# Antibody substitutions against an IrrE N-terminal-like domain

The target is a bacterial IrrE N-terminal-like domain-containing protein: MDQKYLLQAFEDLVQKLSIDLRYEKGDFSGGLCQMPNKTVLIINSKLPLEQKIRLIARELSHLKLNHIYIRPALRELIAEANRGN

The starting antibody Fv, numbered sequentially along each chain: VH: QVQLVESGGGVVQPGRSLRLSCAASGFPIKDYYMHWVRQAPGKGLEWVAVITKYLGSTYYTDSVKGRFTISRDNSKNTLYLQMNTLRAEDTAVYYCARDLFTVGEESYSYMDVWGKGTTVTVSS VL: DIQMTQSPSSLSASVGDRVTITCRASQSIGTNLNWYQQKPGKAPKLLIYAASSLASGVPSRFSGSGSGTDFTLTISSLQPEDFATYYCQQSKRYPLTFGGGTKVEIK

Here is the predicted structure of the unmutated complex.
Amino acid sequence: MDQKYLLQAFEDLVQKLSIDLRYEKGDFSGGLCQMPNKTVLIINSKLPLEQKIRLIARELSHLKLNHIYIRPALRELIAEANRGN
Amino acid sequence: QVQLVESGGGVVQPGRSLRLSCAASGFPIKDYYMHWVRQAPGKGLEWVAVITKYLGSTYYTDSVKGRFTISRDNSKNTLYLQMNTLRAEDTAVYYCARDLFTVGEESYSYMDVWGKGTTVTVSS
Amino acid sequence: DIQMTQSPSSLSASVGDRVTITCRASQSIGTNLNWYQQKPGKAPKLLIYAASSLASGVPSRFSGSGSGTDFTLTISSLQPEDFATYYCQQSKRYPLTFGGGTKVEIK
Repeated sequence: MDQKYLLQAFEDLVQKLSIDLRYEKGDFSGGLCQMPNKTVLIINSKLPLEQKIRLIARELSHLKLNHIYIRPALRELIAEANRGN
Repeated sequence: QVQLVESGGGVVQPGRSLRLSCAASGFPIKDYYMHWVRQAPGKGLEWVAVITKYLGSTYYTDSVKGRFTISRDNSKNTLYLQMNTLRAEDTAVYYCARDLFTVGEESYSYMDVWGKGTTVTVSS
Repeated sequence: DIQMTQSPSSLSASVGDRVTITCRASQSIGTNLNWYQQKPGKAPKLLIYAASSLASGVPSRFSGSGSGTDFTLTISSLQPEDFATYYCQQSKRYPLTFGGGTKVEIK
């Protein structure tokens, strides 16, 4: 499966979850951030494509997603992120 | 028919290198998690390494980190294990295995197809 | 790392006996526990996945139970072809780990 397609699918999922996705430059990889009125996912825009995908999968793996439809490939990536630490 | 066949084992001296191959037939290895598992003579099974399906992430048991590299060539449908700086304790039968990682209400991972094994002997 | 402690390391039994093998994880693995059978000179064969689900083609005399840290493989009526070594394996986290094995021998 094309990694560009996977990243787009994850970005769509993040939006569906009402998480504000932001790409920023800096000396960090990224992560979920809880704010008073919203949840934000910040991603270093300079990360390689695969590292962006891995970061999103890892951050989503901490959420309870059992009751929503998620494309099978994305569920596999989220589940794998839990095994790798 | 679904099959895995390992090759490349042999007798080598400590400090040398060896590359194992695992040829898959009946399924494309790009669609599965692929593992190496070894078994020292008279001993139990020890997991060695995995390469993941979508991103090709690799994970290793501690005793081989920095010395072994798992890889695959999807066009040849072949899994590899590059073993550098071999030690006597690396002596084992090496199996490749297909991981059927399924996702539903809960995710499950298990090795449903195994190769026949290839023997690596590291001795002076 | 998650250590898997399997017992007994060996046992002797007769055809028709009920055989019970246990496996304990050093931390909770939910139901991420598999059982494999290995006969001398052969590759391992999957018996049970997800703690209790039978793999395709595995006879119903095999059953698995448990969750969390304590797991059991049961053979309800031992058959001649069941004399083998049995391994549990956790699939919760890397590195994946096996139990030490249980050799089932004919009495």

Every structure and effect on binding described here comes from computation rather than experiment.

## The loops facing the target's helices

Are VH L55S, D99R and F101R with VL R93Y deleterious to binding? Yes, severely so in the prediction, which yields no reliable complex. The substitutions remove VH Leu55's packing on target Glu50, Ile53, Arg54 and Leu77, and VH Asp99's salt bridge to target Arg83. Two new arginines near Arg83 may also repel it.

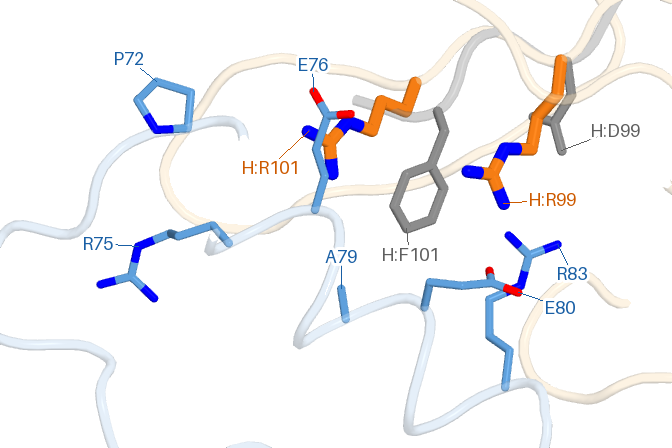
VH F101R and D99R laid onto the earlier pose near target Glu76 and Arg83, with old side chains gray, new ones orange and target residues blue. These views use one predicted model apiece and draw its polar contacts as dashes; some don't hold up in repeat predictions, and the text doesn't count them.

Do VH Y54W and F101W strengthen or weaken the modelled complex? Neither. VH Trp54 trades target Leu6 for Met1, keeps Ala73 and Leu77, and hydrogen-bonds to Glu76. VH Trp101 covers the same residues as phenylalanine, so the larger rings seem to add little.

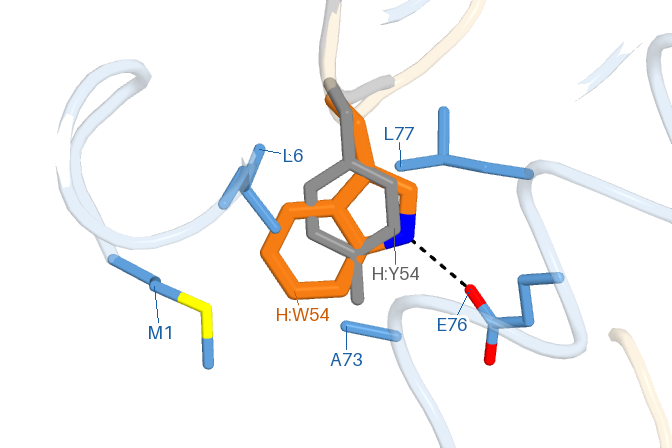
VH Y54W beside target Met1, Leu6, Ala73, Glu76 and Leu77.

Should VH S57G with VL Y94F bind worse than the template, the best design so far? No, it is predicted to bind about equally. Both hydroxyls go, along with their hydrogen bonds to target Arg54 and Glu80. VH Thr52 and Tyr59 now bond to Glu80, perhaps compensating.

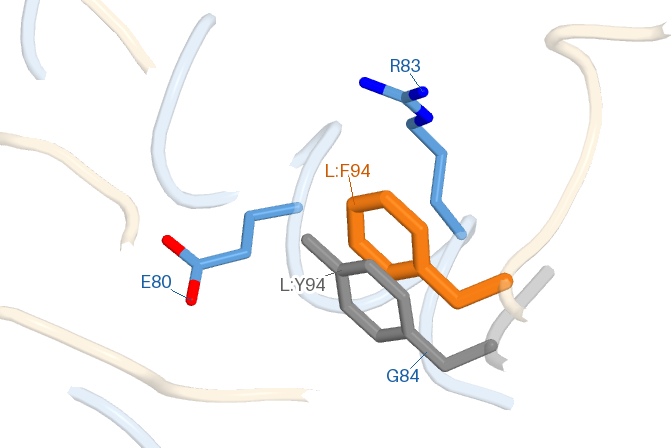
VL Y94F beside target Glu80, Arg83 and Gly84.

Does a variant with VH Y33F and F101Y plus VL S91N hold the target as well as before? No, its predicted grip is weaker. VH Phe33 still rests on target Glu80, and VH Tyr101 bonds to that residue's backbone but leaves Ala79. VL Asn91 loses serine's backbone hydrogen bond to target Arg83, a possible cost, although VL Tyr94 gains a bond there.

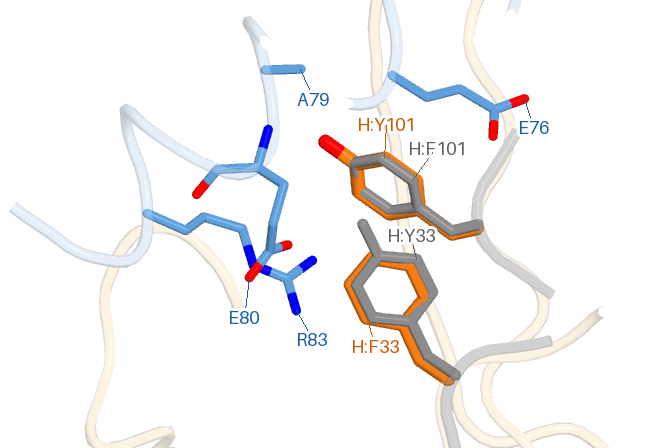
VH F101Y and Y33F near target Glu76, Ala79, Glu80 and Arg83.

Would VH Y33F with VL L54R, R93G and Y94F make the binder better? Probably not; it looks worse. VL Phe94 again gives up target Glu80, VL Gly93 only grazes Arg83, and VL position 54 stays off the interface. Y33F appears in both weaker variants, but its unchanged packing offers no explanation.

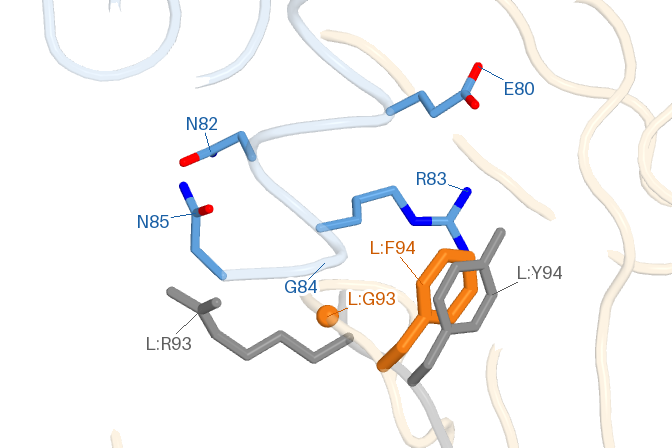
VL Y94F and R93G near target Glu80, Asn82 and Arg83.

## Around target Arg75, Glu76 and Arg83

Is predicted binding preserved, improved or reduced following VH K53R, F101T, E105G and S109V? Improved, and this becomes the template. VH Arg53 keeps the salt bridge to target Glu76, VH Gly105 adds a backbone hydrogen bond to Arg75, and VH Val109 packs against Arg83 where serine hydrogen-bonded. The smaller VH Thr101 may make room for VH Tyr33, which now bonds to Glu76 and Glu80. No single substitution can take the credit.

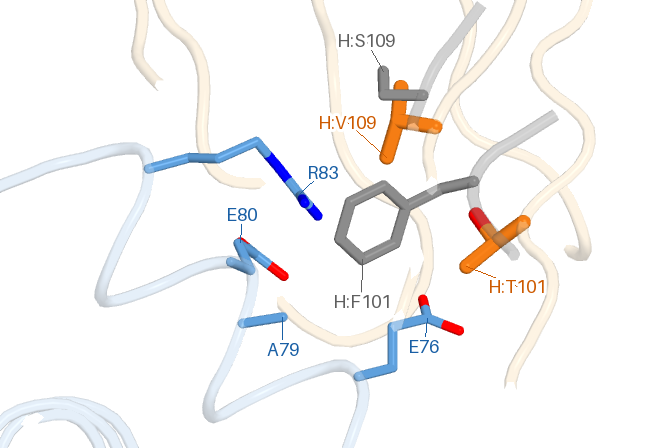
VH F101T and S109V near target Glu76, Ala79 and Arg83.

Are VH Y54W, S57A, Y59F and S107N deleterious? Yes, according to the prediction. The new rings keep their partners, but VH Ala57 cannot make serine's hydrogen bonds to target Arg54 and Glu80. VH Asn107 gains contacts, including one to target Arg75, while VH Val103 and Gly105 lose theirs with that arginine, suggesting a disturbed loop.

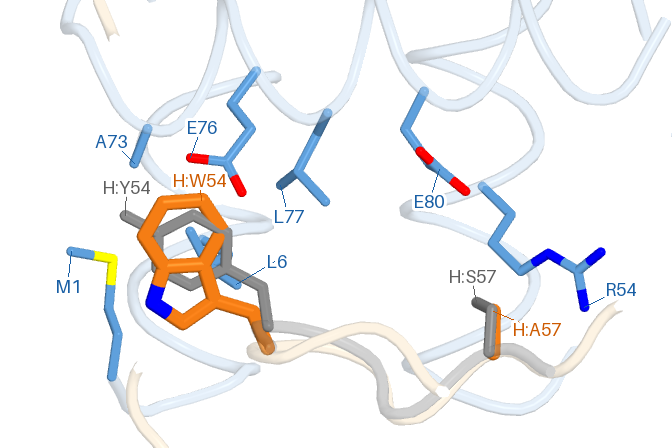
VH Y54W and S57A near target Arg54, Ala73, Leu77 and Glu80.

Do VH Y33S and VL S91E and R93K strengthen or weaken the complex? They are predicted to strengthen it, and all three enter the template. VL Glu91 forms a salt bridge and a backbone hydrogen bond with target Arg83. VL Lys93 packs on Arg83 and keeps the bond to Asn82's backbone. Together these plausibly outweigh the loss of VH Tyr33's bonds to target Glu76 and Glu80.

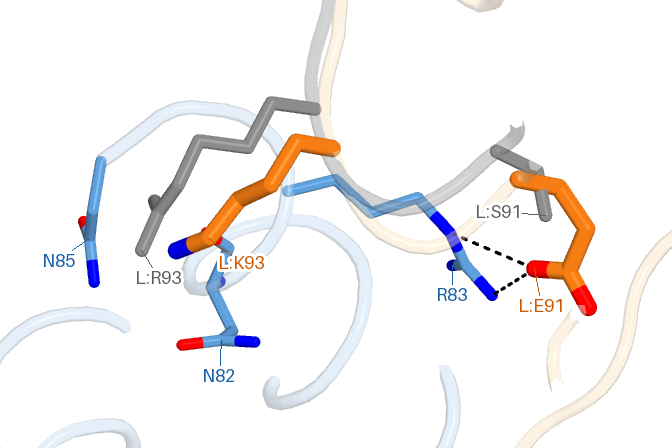
VL R93K and S91E beside target Asn82, Arg83 and Asn85.

Should VH R53P with V109E bind worse than the template? Yes, far worse in the model, and in a different pose. Proline cannot form the salt bridge to target Glu76 and may strain the loop. VH Pro53 ends up against target Glu24, while VH Glu109 leaves Arg83 to pair with Lys25.

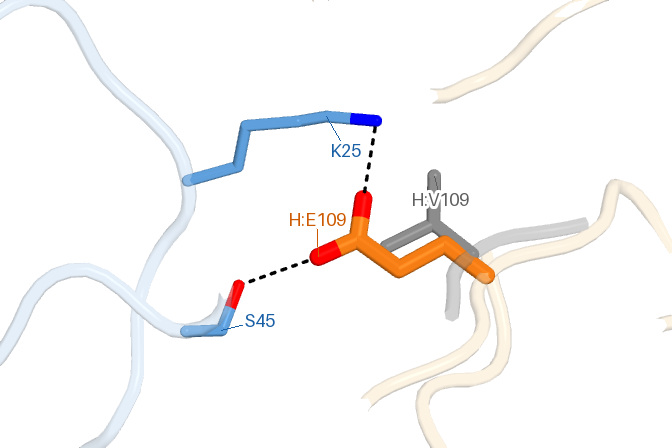
VH V109E near target Lys25 and Ser45, with the old binder laid onto the new pose.

## CDR-H2 and its neighbours

With VH Y32H and S57D, does the antibody hold on as well as before? Yes, about as well in the prediction. VH Asp57 swaps hydrogen bonds to target Arg54 and Glu80 for a salt bridge to Arg54, apparently an even trade. VH position 32 makes no lasting contact either way.

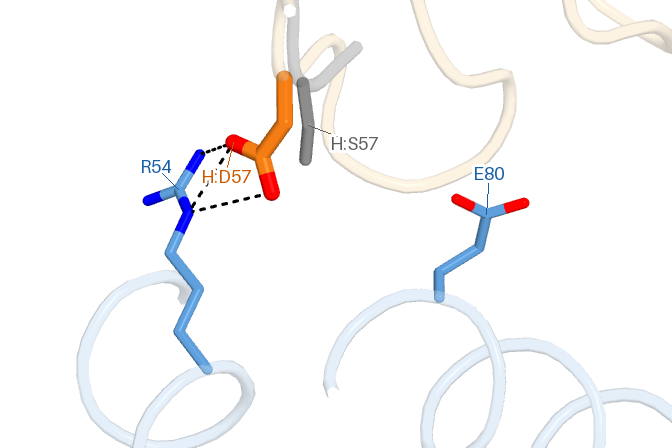
VH S57D beside target Arg54 and Glu80.

Would VH L55V with VL K93N make the binder better? Probably not; it looks far worse. The shorter VH Val55 loses target Gln3, Ile53 and Arg54, settling by Ala73 and Leu77, and VH Arg53's salt bridge breaks. VL Asn93 also releases target Asn82 and Arg83, so both sides of the interface suffer.

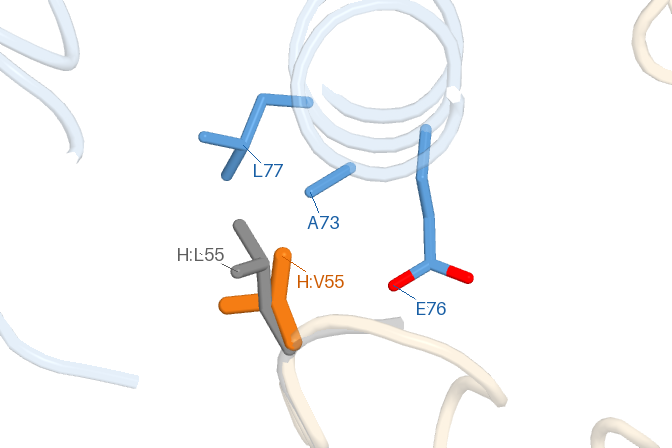
VH L55V near target Ala73, Glu76 and Leu77, with the old binder laid onto the new pose.

Is modelled binding preserved, improved or reduced following VH R53Y and G56E? Greatly reduced. VH Tyr53 loses the salt bridge to target Glu76, VH Glu56 finds no partner, and VH Leu55 slips off target Ile53. Glycine may permit a turn that positions the leucine, though this pair cannot establish that.

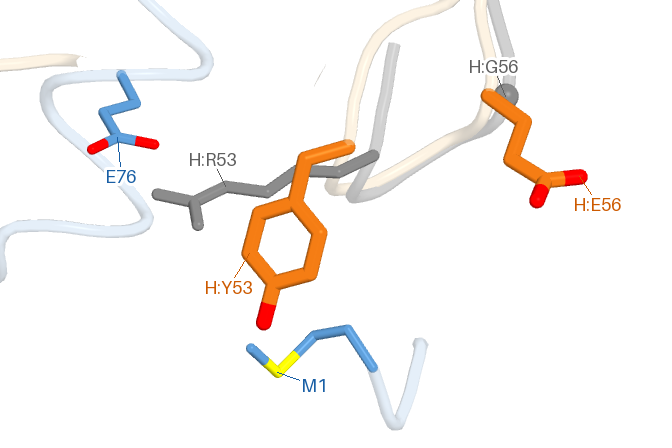
VH R53Y and G56E with target Met1 and Glu76.

Are VH L55Q, G105N and S107I with VL Y94L deleterious? Yes, strongly so in the prediction, with no dependable placement on the target. Polar glutamine probably suits target Ile53 and Leu77 poorly. The other three substitutions alter residues whose backbones bonded to target Arg75 or Arg83, so the cause may be shared.

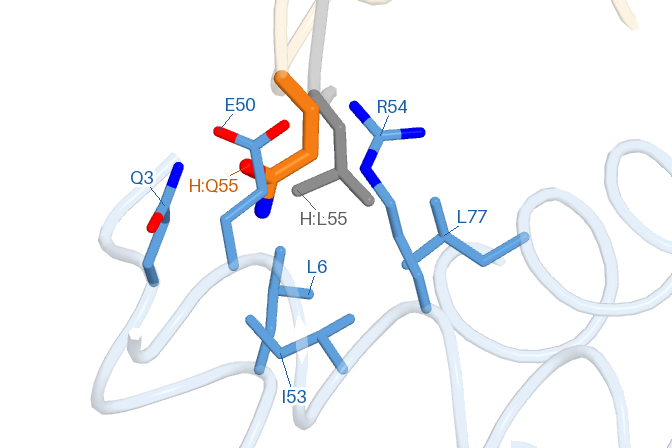
VH L55Q laid onto the earlier pose near target Ile53, Arg54 and Leu77.

## CDR-H3 and the interface rim

Do VH D99Q and S107A strengthen or weaken the computed complex? They strengthen it and join the template. VH Asp99 no longer has a steady target contact in the preceding design, and glutamine only brushes target Glu76. VH Ala107 keeps the backbone bond to target Arg83. The contacts do not explain the gain, though removing an unpaired charge may help.

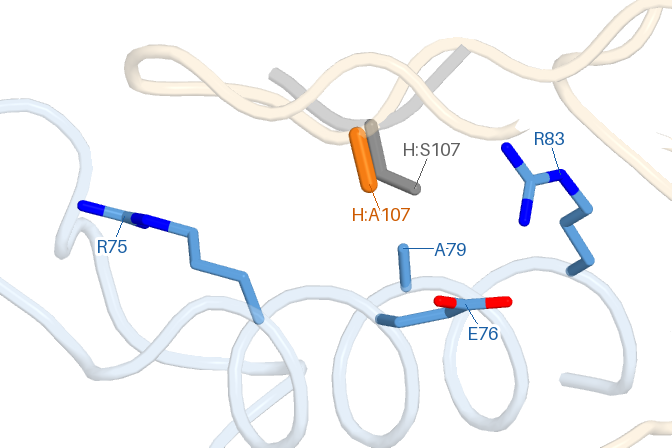
VH S107A near target Arg75, Glu76, Ala79 and Arg83.

Should VH S57T, Y59E and Y108H bind worse than the template? No, about the same is expected. VH Thr57 keeps a hydroxyl for target Arg54, and VH position 108 remains out of contact. VH Glu59 leaves target Gly84 and VH Ala107 loses its bond to Arg83, at no evident cost.

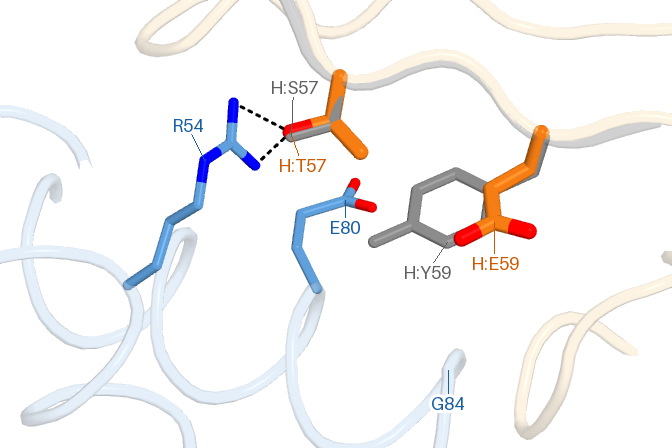
VH S57T and Y59E near target Arg54, Glu80 and Gly84.

Do VH S57T and G105E with VL K92N leave the target held as firmly? Yes, the predicted hold is similar. VH Thr57 again bonds to target Arg54. VH Glu105 touches target Asn66 and retains the bond to Arg75, which uses its backbone and evidently does not require glycine. VL position 92 stays peripheral.

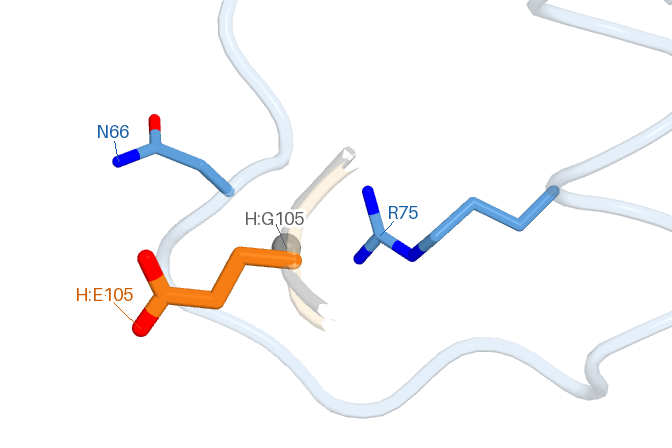
VH G105E beside target Asn66 and Arg75.

Would VH R53L, T101S and G105Y make the binder better? Probably not; it looks unchanged. VH Leu53 gives up the salt bridge to target Glu76, but VH Ser101 keeps a hydrogen bond there and VH Tyr54 adds one. VH Tyr105 spreads over target Asn66, His67 and Ile68, perhaps offsetting the loss. The bridge is therefore dispensable in this combination.

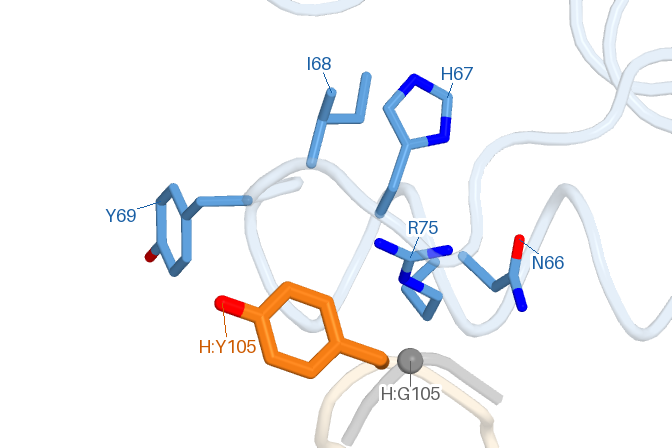
VH G105Y beside target Asn66, His67, Ile68 and Arg75.

## What the target asks of a binder

The best design carries VH Y33S, K53R, D99Q, F101T, E105G, S107A and S109V with VL S91E and R93K, and is predicted to bind far better than the starting antibody: VH: QVQLVESGGGVVQPGRSLRLSCAASGFPIKDYSMHWVRQAPGKGLEWVAVITRYLGSTYYTDSVKGRFTISRDNSKNTLYLQMNTLRAEDTAVYYCARQLTTVGGEAYVYMDVWGKGTTVTVSS VL: DIQMTQSPSSLSASVGDRVTITCRASQSIGTNLNWYQQKPGKAPKLLIYAASSLASGVPSRFSGSGSGTDFTLTISSLQPEDFATYYCQQEKKYPLTFGGGTKVEIK

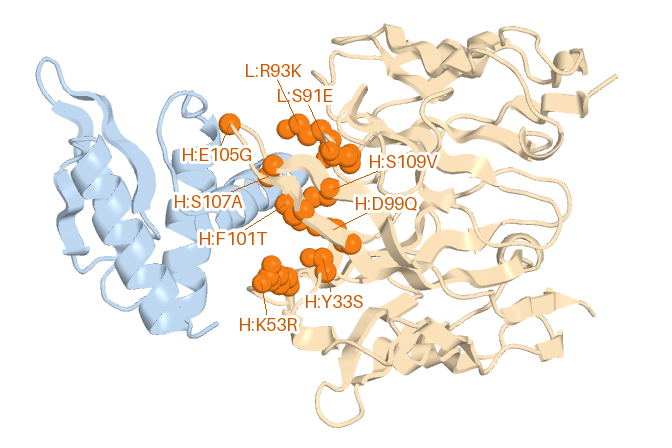
The whole final complex, with the target pale blue, the binder pale orange and side chains that differ from the start as orange spheres.

The predictions favor leucine at VH 55 against target Ile53, Arg54 and Leu77, flanked by an aromatic residue at VH 54 and glycine at VH 56. Target Arg83 is best surrounded, with VL Glu91 pairing with its charge, VH Val109 and VL Lys93 and Tyr94 packing against it, and backbone groups supplying hydrogen bonds. Target Glu76 suits a small hydroxyl side chain at VH 101 and a basic, though replaceable, one at VH 53. VH 57 accepts serine, threonine or aspartate facing target Arg54, while VH 105 reaches Arg75 through its backbone and tolerates varied side chains.

The predictions argue against replacing VH Leu55, as all three variants that do so fare far worse. They also disfavor combinations containing arginines at VH 99 and 101, proline at VH 53 with glutamate at VH 109, or tyrosine at VH 53 with glutamate at VH 56. Since every round changes several residues, these preferences for individual positions remain inferences.